Q: The target is a putative pre-16S rRNA nuclease from the Parcubacteria group.

Target sequence: MKYLGIDYGRARIGLAVSDEGGTFAFPLGVINNARGLVEIAKAIADEGAMSLVIGLPQAIEGMDQSLILEIRQFAEGLKDKIGLPVFFENEMLTSKIAEASSKASSDAAAAALILQSFLDRQNRVS

Starting minibinder: PTQFEEDMHEAGLLMEWFERNAPKIQALVDDVQRAGKATPEQRRYLERIGAMMTRLGELLARIAAQ

Predicted structure:
């Protein structure tokens, strides 16, 4: 089953896709947030993704959490419009803040690492 | 952020990706070499991994030129 990985940013969204076996997460590209829903729907159709994974920073008491709320609202919109399962992959808020200061070229690689972390956890054998 | 800083950041992310996946990449390569051929699925994986390696090489070359 294929997953689509999503690194949400206010201006840009990084995309990644898994292989069929859920082993590797590959960078796919970067899209503009303003067209985010339409472009994600297209990526899902083009890649045959069956589930979505969105990076979600862990809340830190005392820090501004507006980005976390924004990501959750975005995920609700995706779930409502697309109807595929949406999973969150936790990430440190400090890492997300550092990514927000980067240009678009790193967003797809960040999405790939988010998705790769999720796949690695799914594939662990206890 | 400068182009150099952006290239360093992306290169770092790609290097982390390769470090995390090194055992799986090696296993994939070993399987293909042992069989003497790649399945269509294995070929797709190798092509995507190769594209990431090329991108990393391009970033490192730009960084070194600065």

A: Every structure and outcome here is computed, and none is confirmed by experiment.

Q: The first trial is I49->V. Binder I49, in helix 2, rests against target F24. Does the predicted hold on the target change?

A: Yes, it weakens, and the starting design remains the running best. No reliable pose emerges, so it is only an inference that valine is too short here.

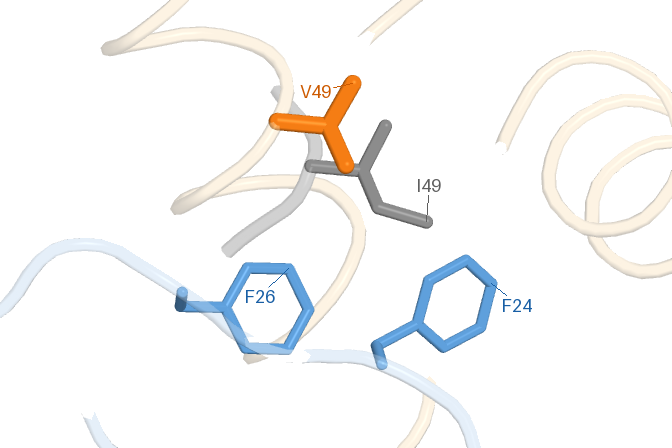
Binder I49->V, with the old side chain gray, the new one orange, and target F24 and F26 blue. These views use one predicted model apiece and draw its polar contacts as dashes; the description keeps to bonds found in a majority of the models.

Q: Binder W17, in helix 1, touches target F24, A25, F26, A112 and L113 and hydrogen-bonds to A25's backbone. Would you expect W17->L to destabilise the complex?

A: No, it is predicted to stabilise it, and this becomes the running best. Leucine meets target P27, A112, L113 and Q116. Its smaller side chain may fit the target helix better, outweighing the lost backbone bond and contacts lost at binder E6, H9 and E10.

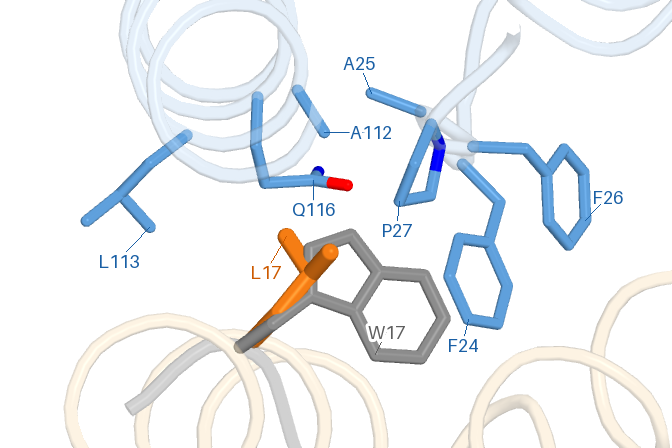
Binder W17->L among target F24, A25, F26, P27, A112, L113 and Q116.

Q: With L17 carried forward, does I49->F improve complementarity where the binder meets target F24?

A: No, predicted binding is about the same, so I49 stays. Phenylalanine only grazes target F26. Binder K24 gains contact with target F24 while binder I25 loses it, and such shifts may cancel.

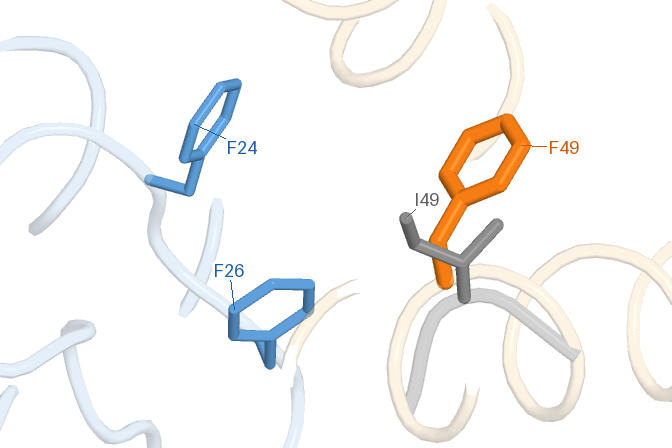
Binder I49->F near target F24 and F26.

Q: Binder R48, in helix 2, lies against target F26 and forms a salt bridge with E47, close to the target's positive K2. Does R48->K improve, impair or maintain binding?

A: It likely maintains it, and R48 stays. Lysine keeps the target F26 contact. Losing both an attraction and a repulsion may explain the level prediction.

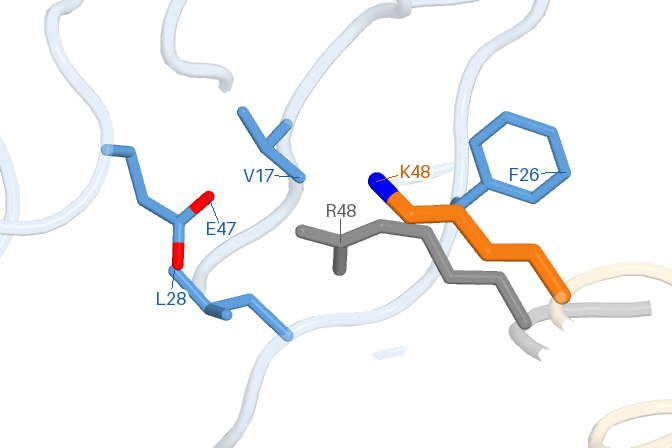
Binder R48->K near target V17, F26, L28 and E47.

Q: Binder Y45, in helix 2, touches target D19 and F26. Is Y45->W tolerated without loss of predicted affinity?

A: No, predicted affinity falls sharply, and the substitution is dropped. There is no trustworthy pose to interpret, though the larger ring may not fit.

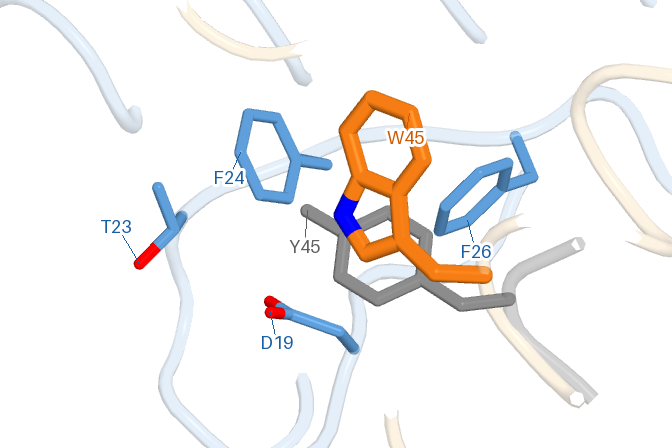
Binder Y45->W near target D19, T23, F24 and F26.

Q: If we swap in Y45->Q at that same contact with target D19 and F26, does the binder hold on differently?

A: Yes, it is predicted to hold on far better, and Q45 joins the running best. Glutamine hydrogen-bonds to target D19 and nestles against D19 and F24, while binder K24 also gains contact with that ring. A slim polar side chain probably suits this acidic spot better than an aromatic one.

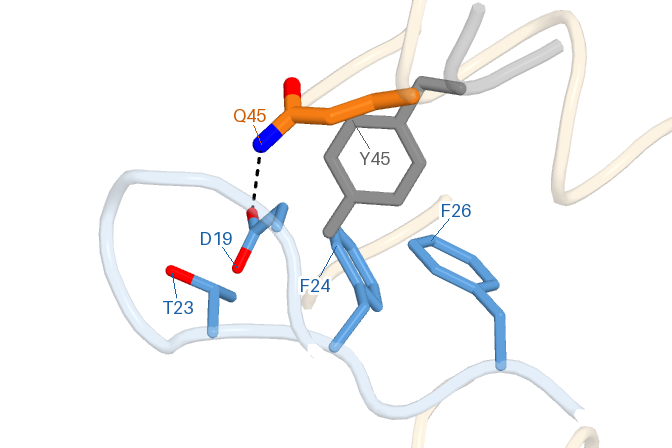
Binder Y45->Q near target D19, T23, F24 and F26.

Q: Binder E10, in helix 1, brushes target S105, S106 and A109. Would E10->D destabilise the complex?

A: Yes, that is the prediction, so E10 stays. Aspartate sits near target D107, and their negative charges may repel.

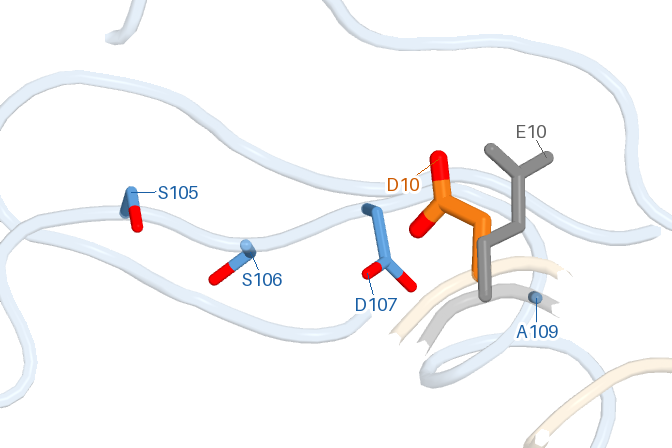
Binder E10->D near target S105, S106, D107 and A109.

Q: Binder E6, in helix 1, leans on target K103. Does E6->A improve the fit?

A: No, modelled binding is essentially unchanged, and E6 stays. Alanine makes no lasting target contact, suggesting that the original one contributes little.

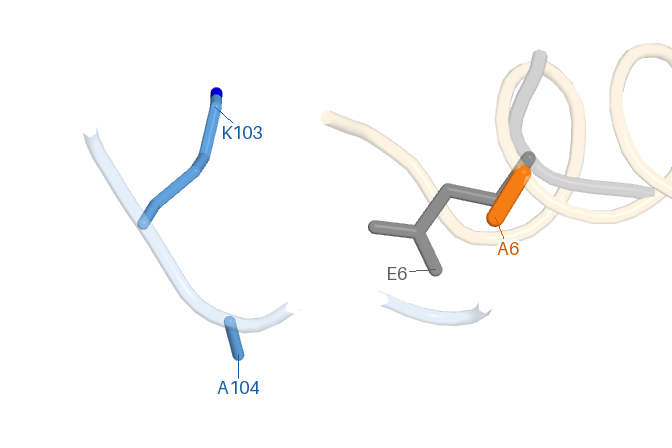
Binder E6->A near target K103 and A104.

Q: Back at binder E10, with its light touch on target S105, S106 and A109, what is your estimate for E10->S?

A: Binding is expected to stay level, so the running best stands. Serine hydrogen-bonds to target D107, perhaps just replacing what glutamate provides.

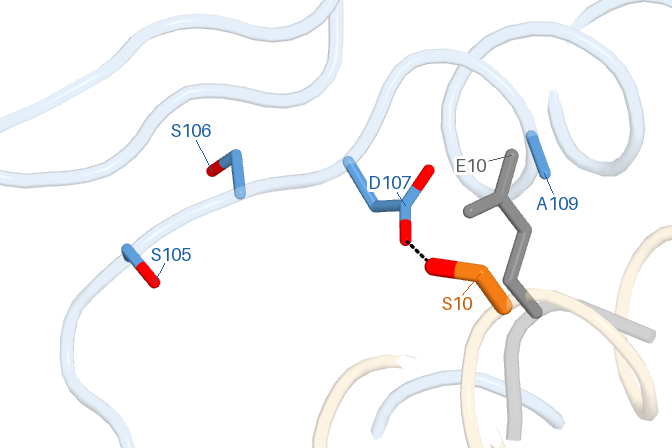
Binder E10->S near target S105, S106, D107 and A109.

Q: Binder P1, in the loop at the chain's start, touches target S102. Is P1->A tolerated?

A: Yes, with predicted affinity about the same, and P1 stays. Alanine has no steady partner, while binder E16 gains a salt bridge to target K96. The proline contact seems dispensable.

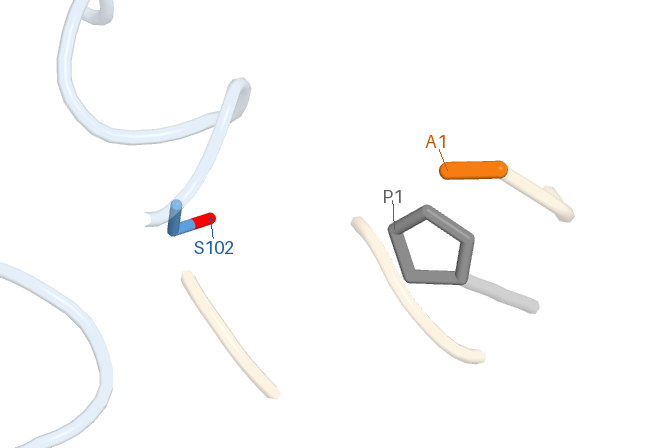
Binder P1->A near target S102.

Q: Binder I49 now touches both target F24 and F26. With Q45 in place, does I49->F change the hold?

A: Not really; the predicted hold is much as before, and I49 stays. Phenylalanine meets the same rings, so either side chain apparently supplies enough hydrophobic surface.

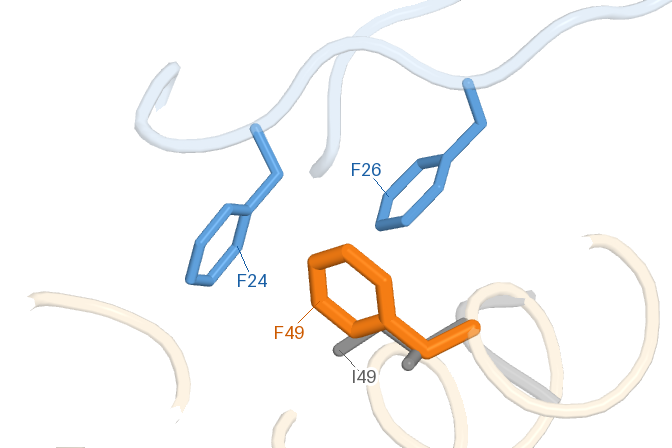
Binder I49->F near target F24 and F26.

Q: Binder R20, in helix 1, lies along target L113 and hydrogen-bonds to S117. Would you expect R20->F to destabilise the complex?

A: Yes, the modelled complex is less stable, and R20 stays. Phenylalanine touches target L113 and Q116, but that packing probably cannot replace the hydrogen bond.

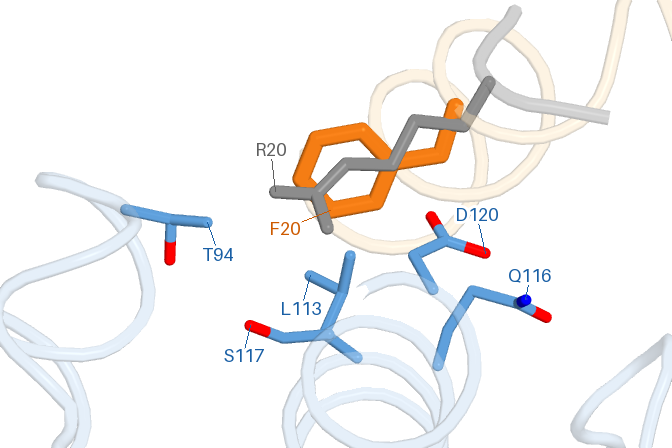
Binder R20->F near target L113, Q116, S117 and D120.

Q: Binder H9, in helix 1, rests on target S106. Does H9->T improve complementarity?

A: No, computed binding hardly moves, and H9 stays. Threonine meets target A100 instead, and binder L13 picks up target K96, apparently an even trade.

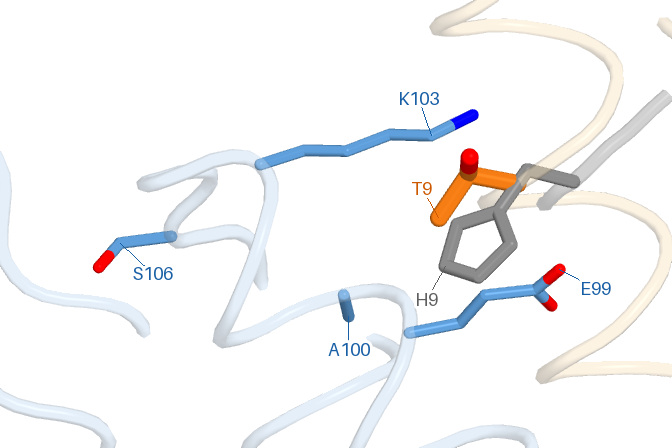
Binder H9->T near target E99, A100, K103 and S106.

Q: E10->R reverses the binder's charge beside target S105, S106 and A109. Does it improve, impair or maintain binding?

A: It is predicted to impair it, so E10 stays. Arginine contacts target D107 and forms a salt bridge with it, which alone would seem helpful. Binder Q45 loses its packing against target D19, which may be the greater cost.

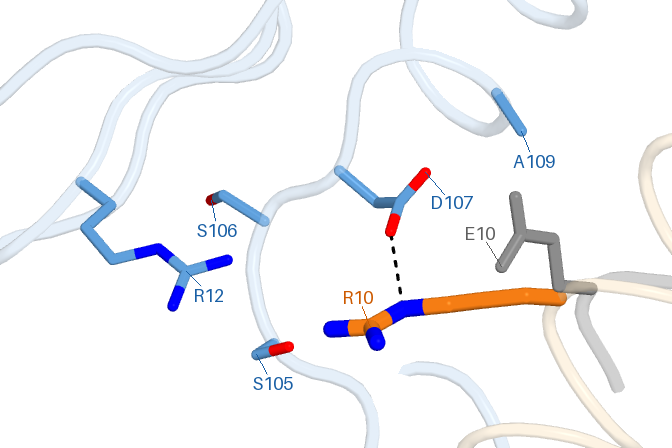
Binder E10->R near target R12, S105, S106, D107 and A109.

Q: Is E10->Q tolerated, removing the charge from that same light contact?

A: No, predicted affinity drops, and E10 stays. Glutamine only skims target D107, and binder K24 loses packing against target T23. These contacts do not clearly explain why serine is tolerated and glutamine is not.

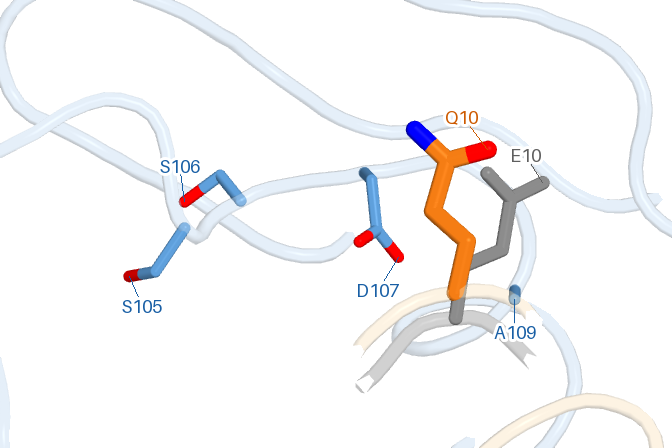
Binder E10->Q near target S105, S106, D107 and A109.

Q: Binder E41, in helix 2, hydrogen-bonds to the backbone of target E20 and sits near the target's negative D19. Does E41->L alter the hold?

A: Yes, the predicted hold is better, making this the running best. Leucine lies against target D19 and E20, and binder R44 gains a salt bridge to that E20, although binder K24 loses packing against target T23. Relieving charge repulsion and adding these contacts probably outweighs the lost hydrogen bond.

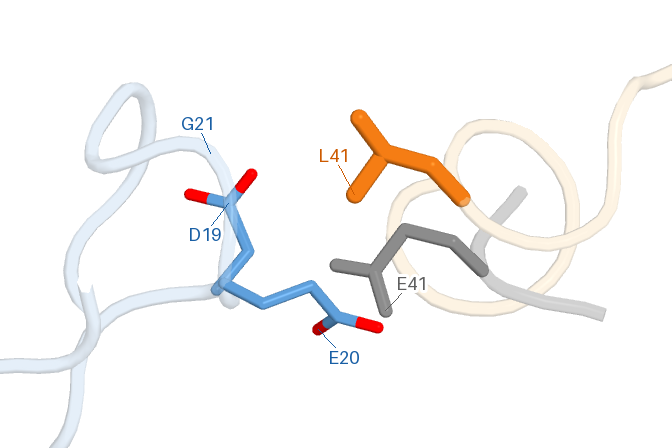
Binder E41->L near target D19, E20 and G21.

Q: Which design is best overall?

A: The one carrying W17->L, Y45->Q and E41->L. It is predicted to bind far better than the start, with a confidently modelled interface.

Final sequence: PTQFEEDMHEAGLLMELFERNAPKIQALVDDVQRAGKATPLQRRQLERIGAMMTRLGELLARIAAQ

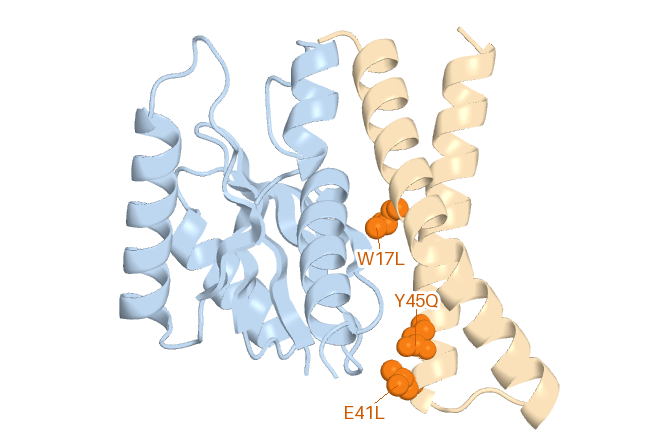
The final complex, with the target pale blue, the binder pale orange, and side chains changed by W17->L, Y45->Q and E41->L as orange spheres.

Q: What does this target want from a binder?

A: The predictions favor hydrophobic cover on two patches. Binder L13, L14 and L17 cover the target helix around A109 to L113, with leucine preferred to tryptophan at 17. Binder I25, L28, I49 and M52 cover target F24, F26 and P27, with isoleucine or phenylalanine serving at 49.

Polar contacts border these patches: binder R20 with target S117, binder N21 with target Q116, and binder K24 with target T23 and D120. At the acidic target loop of D19 and E20, the predictions favor binder leucine at 41 and glutamine at 45, with positive R44 alongside.

On the binder, they argue against glutamate at 41, large aromatics at 45, valine at 49 and phenylalanine at 20. Positions 1, 6, 9 and 48 tolerate the substitutions tried. At 10, they favor glutamate or serine over aspartate, glutamine or arginine, even though arginine adds a salt bridge.